# Reading a nanobody interface on HpxZ

The surface this nanobody covers is a patch of beta strands and adjoining loops on HpxZ, a bacterial oxalurate catabolism protein. It mixes hydrophobic side chains with histidines, charged groups and exposed backbone.

Target sequence: MIAPGDIDAPEVLAELAAIFRDYERALMDNDVAALNRYFWADARVTRYGIADRQWGIDELVAYRAATPAPNFTRSLHHLRLHAFGPDLAVAQVEFLRSDTPLRGFQTQTWARLPEGWRIVAAHVSMIAFEDKA

Starting nanobody: EVQLVESGGGLVQPGGSLRLSCAASGRTFSILLMGWFRQAPGKGRELVASILTEDGSTYYPDSVEGRFTISRDNAKRMVYLQMNSLRAEDTAVYYCAAAVEVEGRRMRRYWGQGTQVTVSS

Co-folded model of the target and the binder:
Amino acid sequence: MIAPGDIDAPEVLAELAAIFRDYERALMDNDVAALNRYFWADARVTRYGIADRQWGIDELVAYRAATPAPNFTRSLHHLRLHAFGPDLAVAQVEFLRSDTPLRGFQTQTWARLPEGWRIVAAHVSMIAFEDKA
Amino acid sequence: EVQLVESGGGLVQPGGSLRLSCAASGRTFSILLMGWFRQAPGKGRELVASILTEDGSTYYPDSVEGRFTISRDNAKRMVYLQMNSLRAEDTAVYYCAAAVEVEGRRMRRYWGQGTQVTVSS
């Protein structure tokens, strides 16, 4: 049972913030080795992308190998990190991409496994803005 | 509310140049992304240039890459589109757009009224 005092321990959040920043670097650099390493090496890992879906690490590895480097840039906003004990965390962020009029949402579930922190589930989507004037 | 006003459109010969300006005014909210879109008659709006506020990085689709340049003046809350080597297919209404963070951490997009660019042969 997770006690309130075990939620958002500062040292755990600092660790997650560093990993989250490196994941963003790896994504924008198309650092395939780092991206594959951040995902749970197991048949049970999932990623639901903007236009695709991967079930299991083999599909993720194939997806990263086949995916060209981004030809866009993006900015991240409203990062929310929450840790539930020392070994389970959720990272959520909103993003804007330079190449689309849409806005994005990204959620990642992180678990501390023997080999380190790994994404065990990921979801990315994009939706329209509420336009004004 | 953020208001966007475009200027600089007009009639130009093929191969010519125009510089569009967009002035942002109104409430002081964070502008996250500025862009130029164009809409030819009977077509949807097409992104032709954007610039992220955070790091100034830019994007252009292939149809205008190397011919159009977006730039900004943050102090004046201005964004510009330099259009060179204009072609008949660049004829459209050009709109400035801004993605803005408003109260409650919501993101909204505002549009200008548009400025006509006509490239006639």

All structures here are modelled, so read every effect on binding as a prediction, not a measurement. Numbering runs sequentially along each chain and follows no antibody scheme.

Every replacement is in the binder, usually in one of its three binding loops, CDR1 to CDR3. Each mutant is built on and compared with the working design, the best so far. Its replacements carry forward only if it takes over that role.

## CDR1 and the contact with target His78

Does Ser30Gly improve, impair or maintain binding?

Prediction: It likely impairs binding severely. Ser30, in CDR1, has no steady contact with the target, yet the mutant has no reliable docked position. Glycine may loosen the loop, but the contacts offer no explanation.

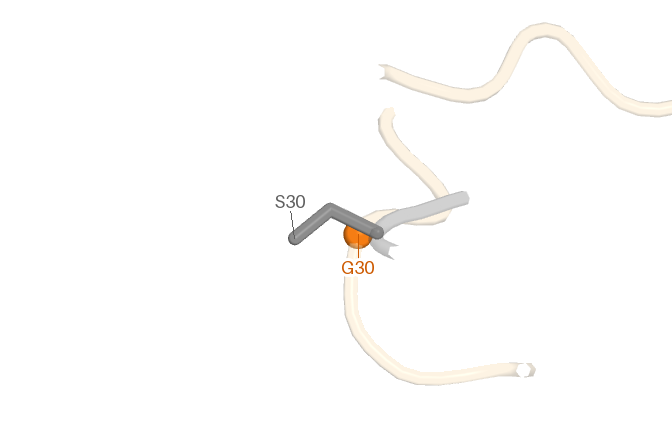
Ser30Gly, with no target residue close enough to draw; close-ups show old side chains in gray, new ones in orange and target residues in blue. In every panel, a dashed line is a polar contact in that particular model; the discussion ignores those that don't recur across predictions.

Would dropping Leu33Arg + Met34Leu + Glu101Asp from the panel mean missing a better binder?

Prediction: No, binding declines sharply. In CDR1, Leu33 only grazes target Leu96 and Arg97, and Met34 makes no steady contact. Glu101, in CDR3, hydrogen-bonds to target His78 and rests against it. The mutant cannot be placed with confidence, and this result alone cannot apportion the blame.

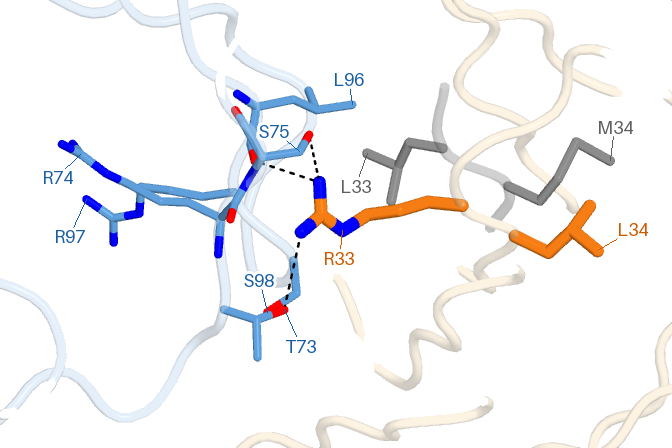
Leu33Arg and Met34Leu near target Leu96, Arg97 and Ser98.

Rate Glu101Asp on its own: helps, hurts or neutral?

Prediction: It hurts, and the docking again becomes uncertain. Aspartate keeps the charge but is one carbon shorter, so it may not reach target His78 as glutamate does.

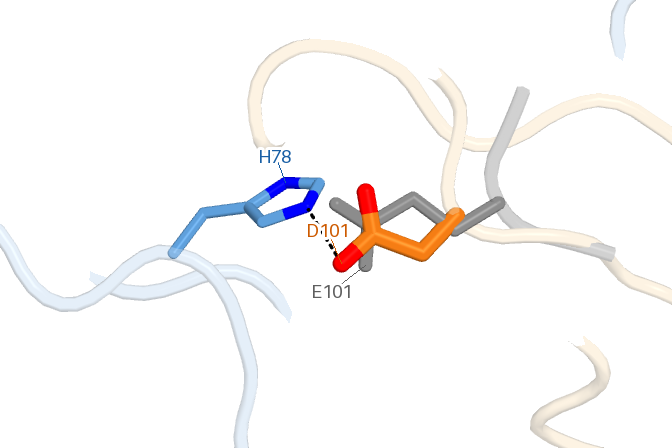
Glu101Asp beside target His78.

## Along the strands and the target's tail

If we make Leu52Thr + Arg105Lys + Tyr110His, do we lose affinity?

Prediction: Yes, a great deal. Leu52, in CDR2, lies against target Thr73 and Arg74. In CDR3, Arg105 leans on target His78 and Tyr110 on target Lys132. Each new side chain is smaller and may cover its partner less well, though no dependable model of the complex emerges to show this.

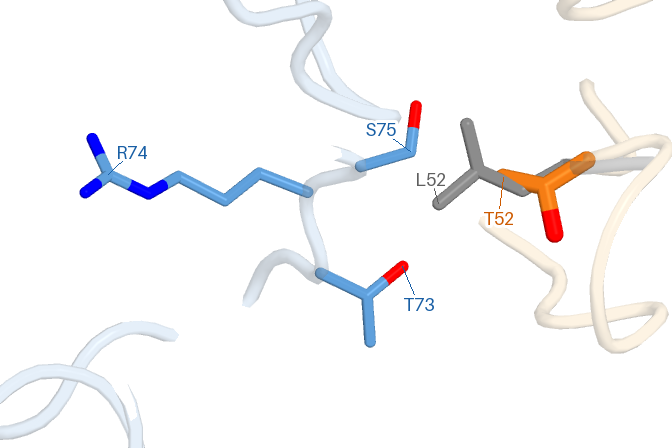
Leu52Thr, overlaid on the earlier design's pose, near target Thr73, Arg74 and Ser75.

Estimate the effect of Glu101Thr + Arg108Asn + Arg109His on binding.

Prediction: It likely impairs binding, and the mutant finds no clear pose. Besides changing the partner of target His78, it removes two CDR3 arginines that form salt bridges near the target's C-terminus: Arg108 with Glu130 and Arg109 with Asp131. Asparagine is neutral and histidine mostly so, making both unlikely substitutes in a charge pair.

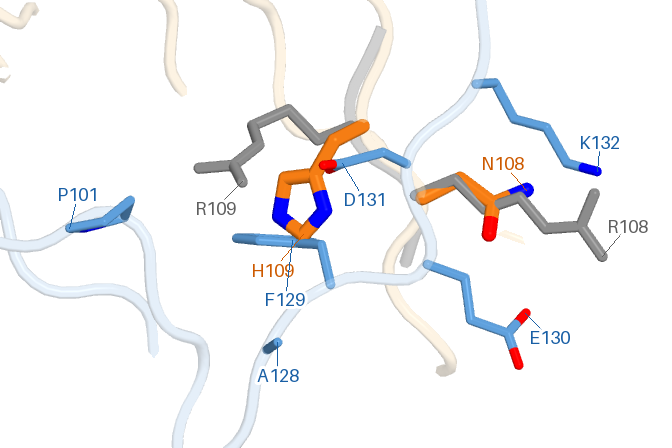
Arg108Asn and Arg109His, overlaid on the earlier design's pose, near target Phe129, Glu130, Asp131 and Lys132.

Suppose we discard Tyr59His + Glu101His + Arg105Gln. Do we miss a better binder?

Prediction: No, it binds far more weakly, with no trustworthy docking. Tyr59, in CDR2, covers target Ser98 and Asp99, while Glu101 and Arg105 both meet target His78. Disturbing two parts of the interface together may be too much.

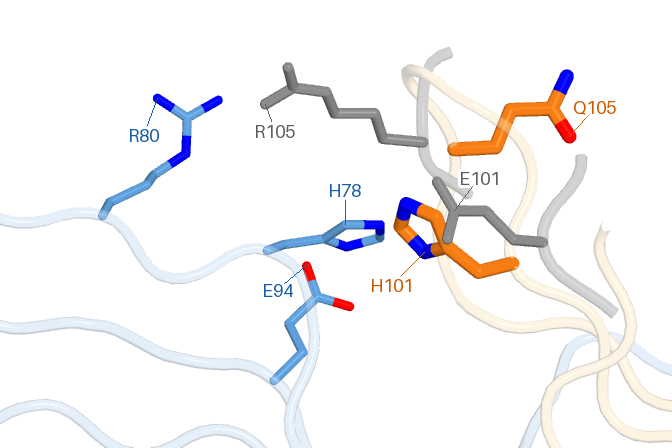
Glu101His and Arg105Gln, overlaid on the earlier design's pose, near target His78, Arg80 and Glu94.

Does Leu32Trp + Glu101Pro + Tyr110Phe help, hurt or make no difference?

Prediction: It hurts badly, leaving the complex unresolved. Leu32, in CDR1, fits against target His77 and Leu96, where tryptophan may be too large. Proline cannot supply the side-chain hydrogen bond to target His78, and phenylalanine removes a hydroxyl from the ring beside target Lys132. These effects cannot be separated.

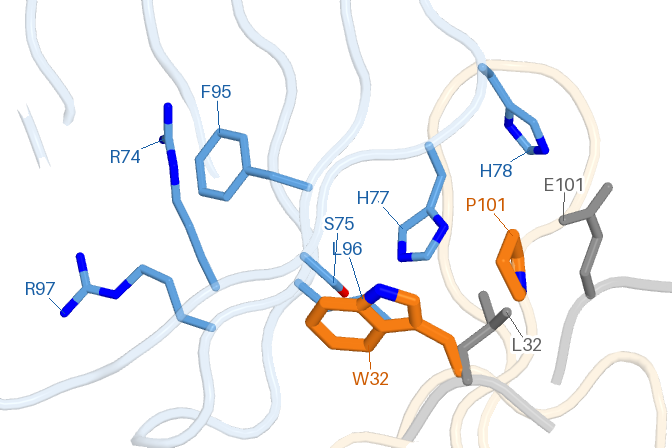
Leu32Trp and Glu101Pro, overlaid on the earlier design's pose, near target His77, His78 and Leu96.

## Around target Leu96 and Phe129

Does Leu33Arg + Ala99Val + Glu103Pro cost us affinity?

Prediction: No, we gain a great deal, and this becomes the working design. Where Leu33 hardly reached the target, Arg33 lies against its Leu96 and Pro101 and hydrogen-bonds to the backbone of its Arg97, Thr100 and Pro101. In CDR3, Val99 keeps alanine's contact with target Phe129 and adds Leu96. Position 103 makes no steady contact before or after.

The gain comes even though binder Leu47 leaves target Asp99, and binder Arg108 loses its salt bridge to target Glu130 and its packing against Lys132. Backbone bonding and fuller hydrophobic packing plausibly outweigh those losses, but no single replacement can take the credit. Since Leu33Arg also appears in an earlier, much weaker mutant, its companions evidently matter.

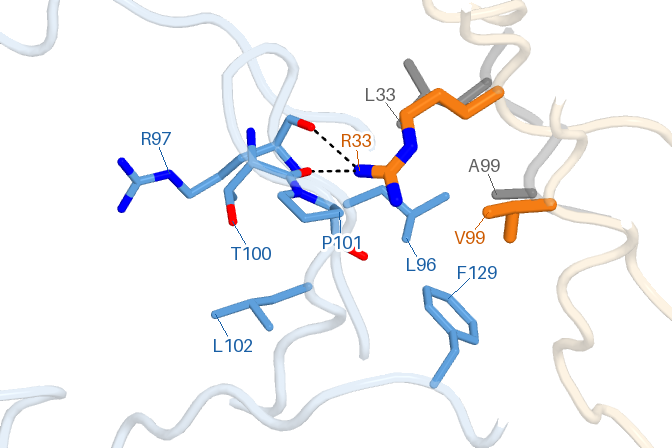
Leu33Arg and Ala99Val near target Leu96, Arg97, Thr100, Pro101 and Phe129.

Is Arg109Lys likely to improve, impair or maintain binding?

Prediction: It likely impairs it. Lysine still lies against target Phe129 but loses the salt bridge to Asp131. Positive charge alone seems insufficient, perhaps because the pairing needs arginine's longer reach and broad guanidinium tip.

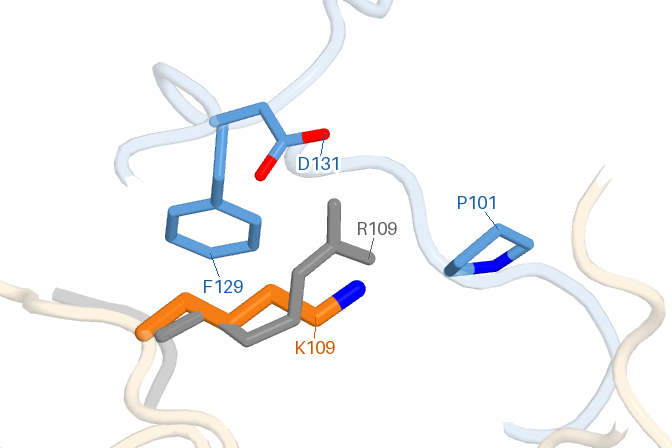
Arg109Lys near target Pro101, Phe129 and Asp131.

If Met34Leu is left off the panel, do we miss a better binder?

Prediction: Yes, it binds better, and it joins the working design. Neither side chain makes steady contact with the target, although framework Leu47 regains its contact with target Asp99. Position 34 usually points into a nanobody's core, so the benefit may come indirectly through the seating of CDR1.

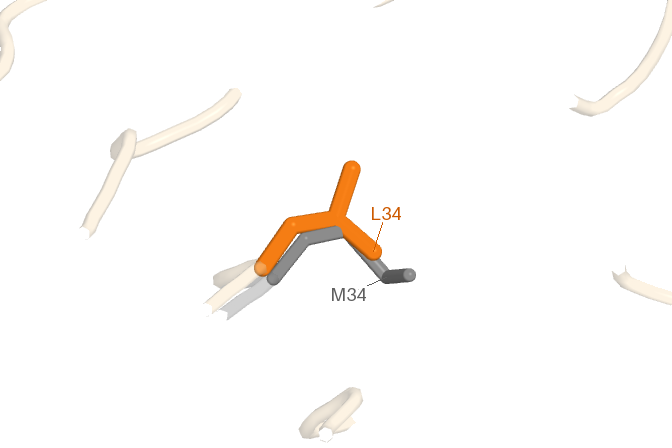
Met34Leu, with no target residue close enough to draw.

How would you rate Arg33Tyr: helpful, harmful or neutral?

Prediction: Harmful. Tyrosine merely brushes target Leu96, Arg97, Ser98 and Thr100, and arginine's hydrogen bonds to the backbone disappear. Binder Leu47 also loses touch with target Thr100, and binder Met107 with target Phe129. A new bond from binder Arg109 to the backbone of that phenylalanine does not compensate. The site appears to prefer a flexible, positively charged donor to a rigid ring.

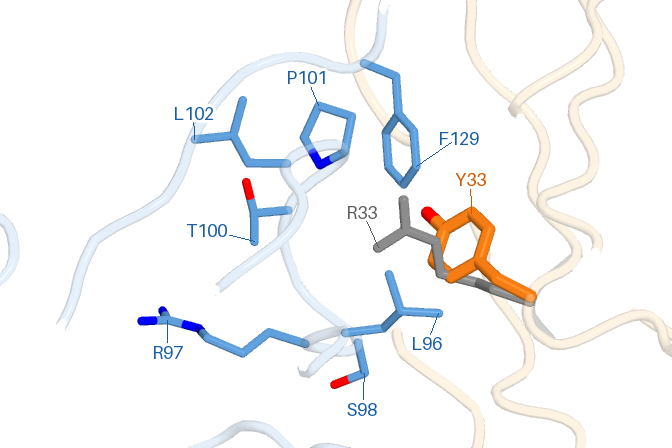
Arg33Tyr near target Leu96, Arg97, Ser98, Thr100 and Pro101.

## CDR2 and the neighbouring packing contacts

If we make Leu52Glu, does affinity suffer?

Prediction: Yes, it falls steeply, and no convincing pose remains. Leu52 now nestles against target Thr73, Arg74 and Ser98. A nearby arginine might seem to invite glutamate, but the existing contact is one of packing, and burying a charge there is probably costly.

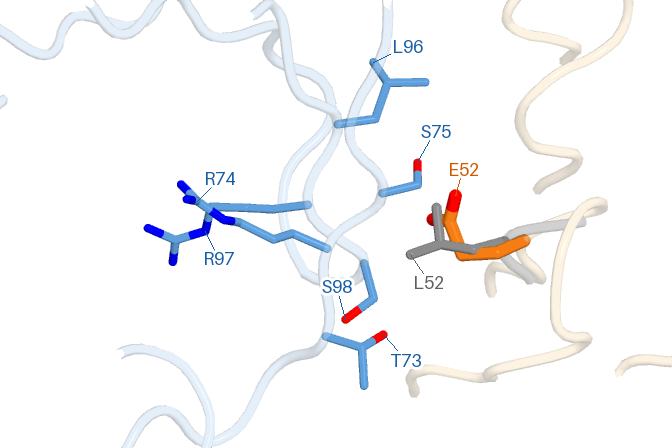
Leu52Glu, overlaid on the earlier design's pose, near target Thr73, Arg74 and Ser98.

Estimate what Leu32Tyr + Glu54Asp + Arg106Asn does to binding.

Prediction: It likely impairs binding severely, with no settled docking. Tyrosine may crowd target His77 and Leu96, and aspartate shortens the CDR2 side chain resting on target Ser75. Arg106, in CDR3, only skims target His78. This is another large loss involving an aromatic residue at 32, though neither case isolates it.

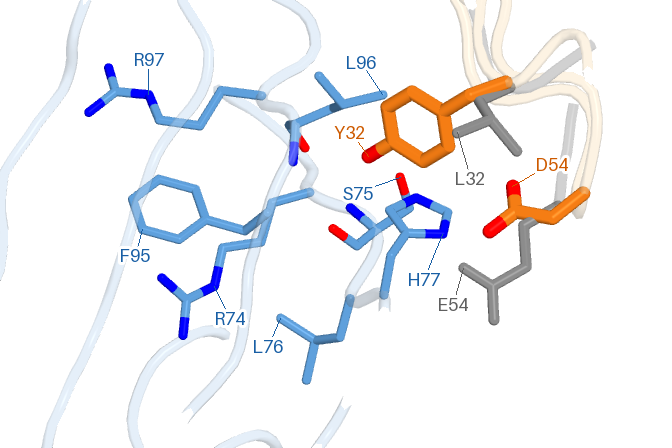
Leu32Tyr and Glu54Asp, overlaid on the earlier design's pose, near target Ser75, His77 and Leu96.

Would setting aside Leu32Ile + Ser57Phe + Arg105Thr cost us a better binder?

Prediction: No, binding drops heavily and the pose is uncertain. Ser57, in CDR2, hydrogen-bonds to target Thr73, which a phenylalanine side chain cannot do. Isoleucine changes the shape presented to target His77 and Leu96, and threonine offers target His78 much less surface than arginine. Any of these could contribute.

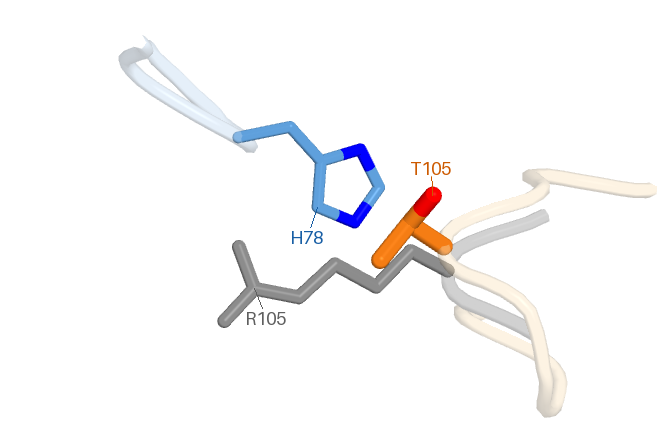
Arg105Thr beside target His78.

## CDR3 and the target loop that follows Leu96

Rate Val99Phe: does it help, hurt or change nothing?

Prediction: It hurts greatly, and the mutant no longer docks reliably. Valine fits against target Leu96 and Phe129. The space there seems to accommodate alanine or valine but not an aromatic ring.

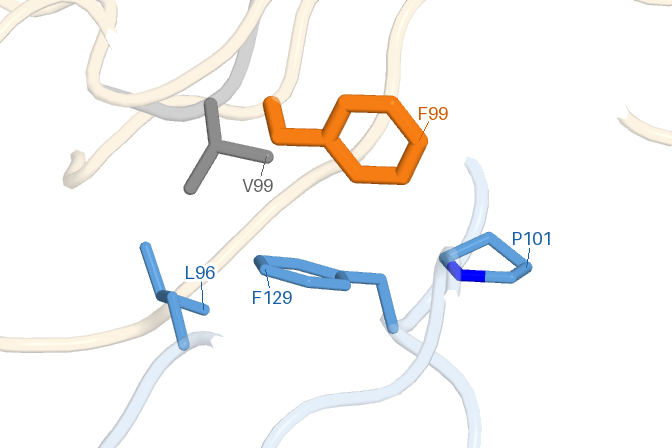
Val99Phe near target Leu96, Pro101 and Phe129.

Do we lose affinity with Arg33Lys?

Prediction: No, we gain it, and lysine enters the working design. It keeps the hydrogen bonds to the backbone of target Arg97 and Thr100, while giving up the bond to Pro101 and the packing against Leu96 and Pro101. Binder Met107 also loses contact with target Phe129. Fewer contacts do not explain a gain, though the compact ammonium tip may sit more comfortably among the backbone carbonyls.

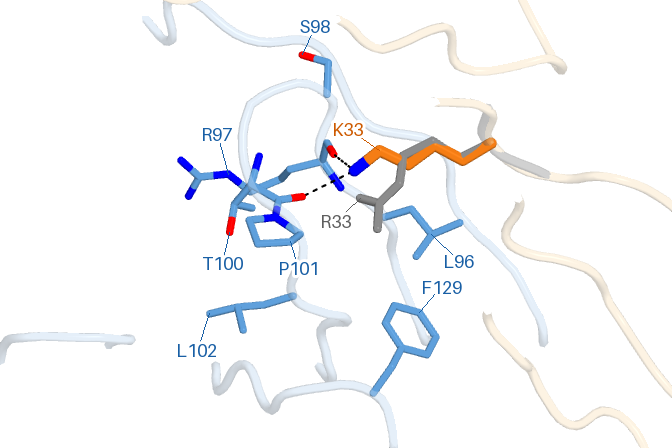
Arg33Lys near target Leu96, Arg97, Thr100 and Pro101.

Should Ser30Gly + Val102Gly + Arg105Pro improve, impair or maintain binding?

Prediction: It likely impairs binding severely, although the mutant still docks. Positions 30 and 102 make no steady contact before or after. Pro105 still touches target His78 but loses the backbone hydrogen bond that Arg105 now makes to it, consistent with proline's lack of an amide hydrogen. The glycines may also loosen their loops. Removing a positive charge near target Arg80 and gaining a salt bridge from binder Arg106 to target Glu130 do not offset the loss.

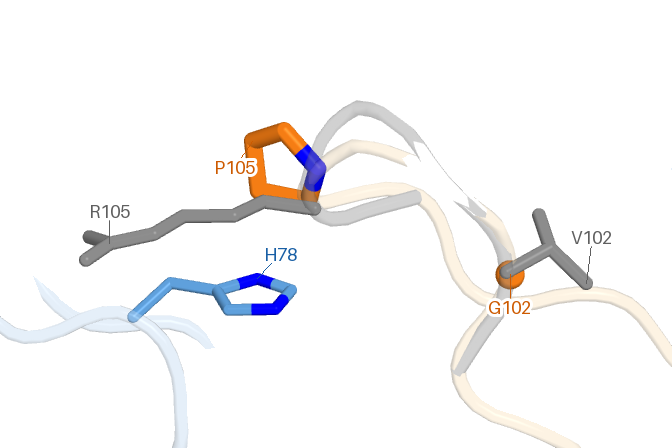
Val102Gly and Arg105Pro, with target His78.

Would we overlook a better binder by dropping Arg109Gln?

Prediction: No, binding declines. Glutamine stays against target Phe129 but loses both the salt bridge to Asp131 and the hydrogen bond to the backbone of Pro101. Binder Met107 returns to target Phe129, but binder Arg105 loses its bond to target His78, and framework Trp111 no longer packs against target Asp131. As with lysine, the missing salt bridge is a likely cause.

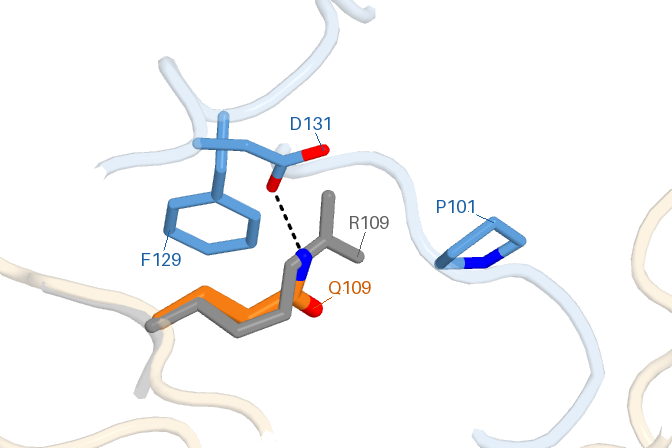
Arg109Gln near target Pro101, Phe129 and Asp131.

## What the HpxZ surface asks for

The best design overall carries Leu33Lys + Met34Leu + Ala99Val + Glu103Pro. It is predicted to bind far better than the starting nanobody, and its interface is modelled with confidence.

Final nanobody: EVQLVESGGGLVQPGGSLRLSCAASGRTFSILKLGWFRQAPGKGRELVASILTEDGSTYYPDSVEGRFTISRDNAKRMVYLQMNSLRAEDTAVYYCAAVVEVPGRRMRRYWGQGTQVTVSS

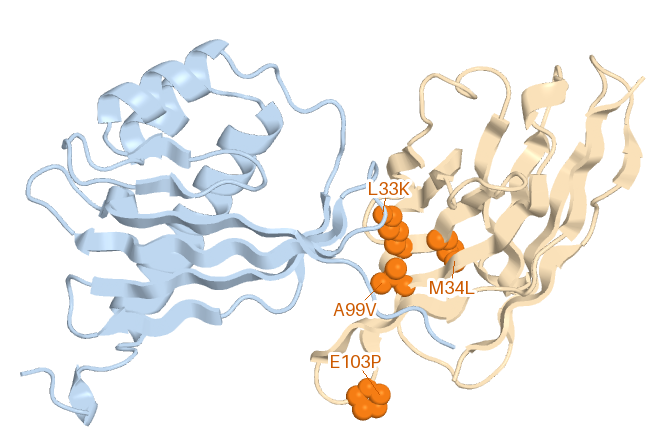
The whole final complex, with the target in pale blue, the binder in pale orange and side chains that differ from the start as orange spheres.

The predictions favor modest hydrophobic side chains at the centre of the interface: binder Leu32 against target His77 and Leu96, Val99 against target Leu96 and Phe129, and Leu52 against target Thr73, Arg74 and Ser98. Away from the contact surface, they prefer leucine at binder position 34 and serine over glycine at 30. Pro103 is carried along without a test of its own.

Among the polar contacts, they favor a long, positively charged donor at binder position 33 for the backbone of target Arg97 and Thr100, with lysine ahead of arginine. At 109 the preference reverses, since only arginine pairs with target Asp131. Glutamate at 101 suits target His78. Binder Ser57, Tyr59 and Arg105 also seem worth keeping, though they are only ever changed in combination.

The predictions argue against aromatic rings at 33 and 99, and less certainly at 32. They also disfavor a negative charge at 52, a shorter acid at 101, and replacements at 109 that give up the salt bridge.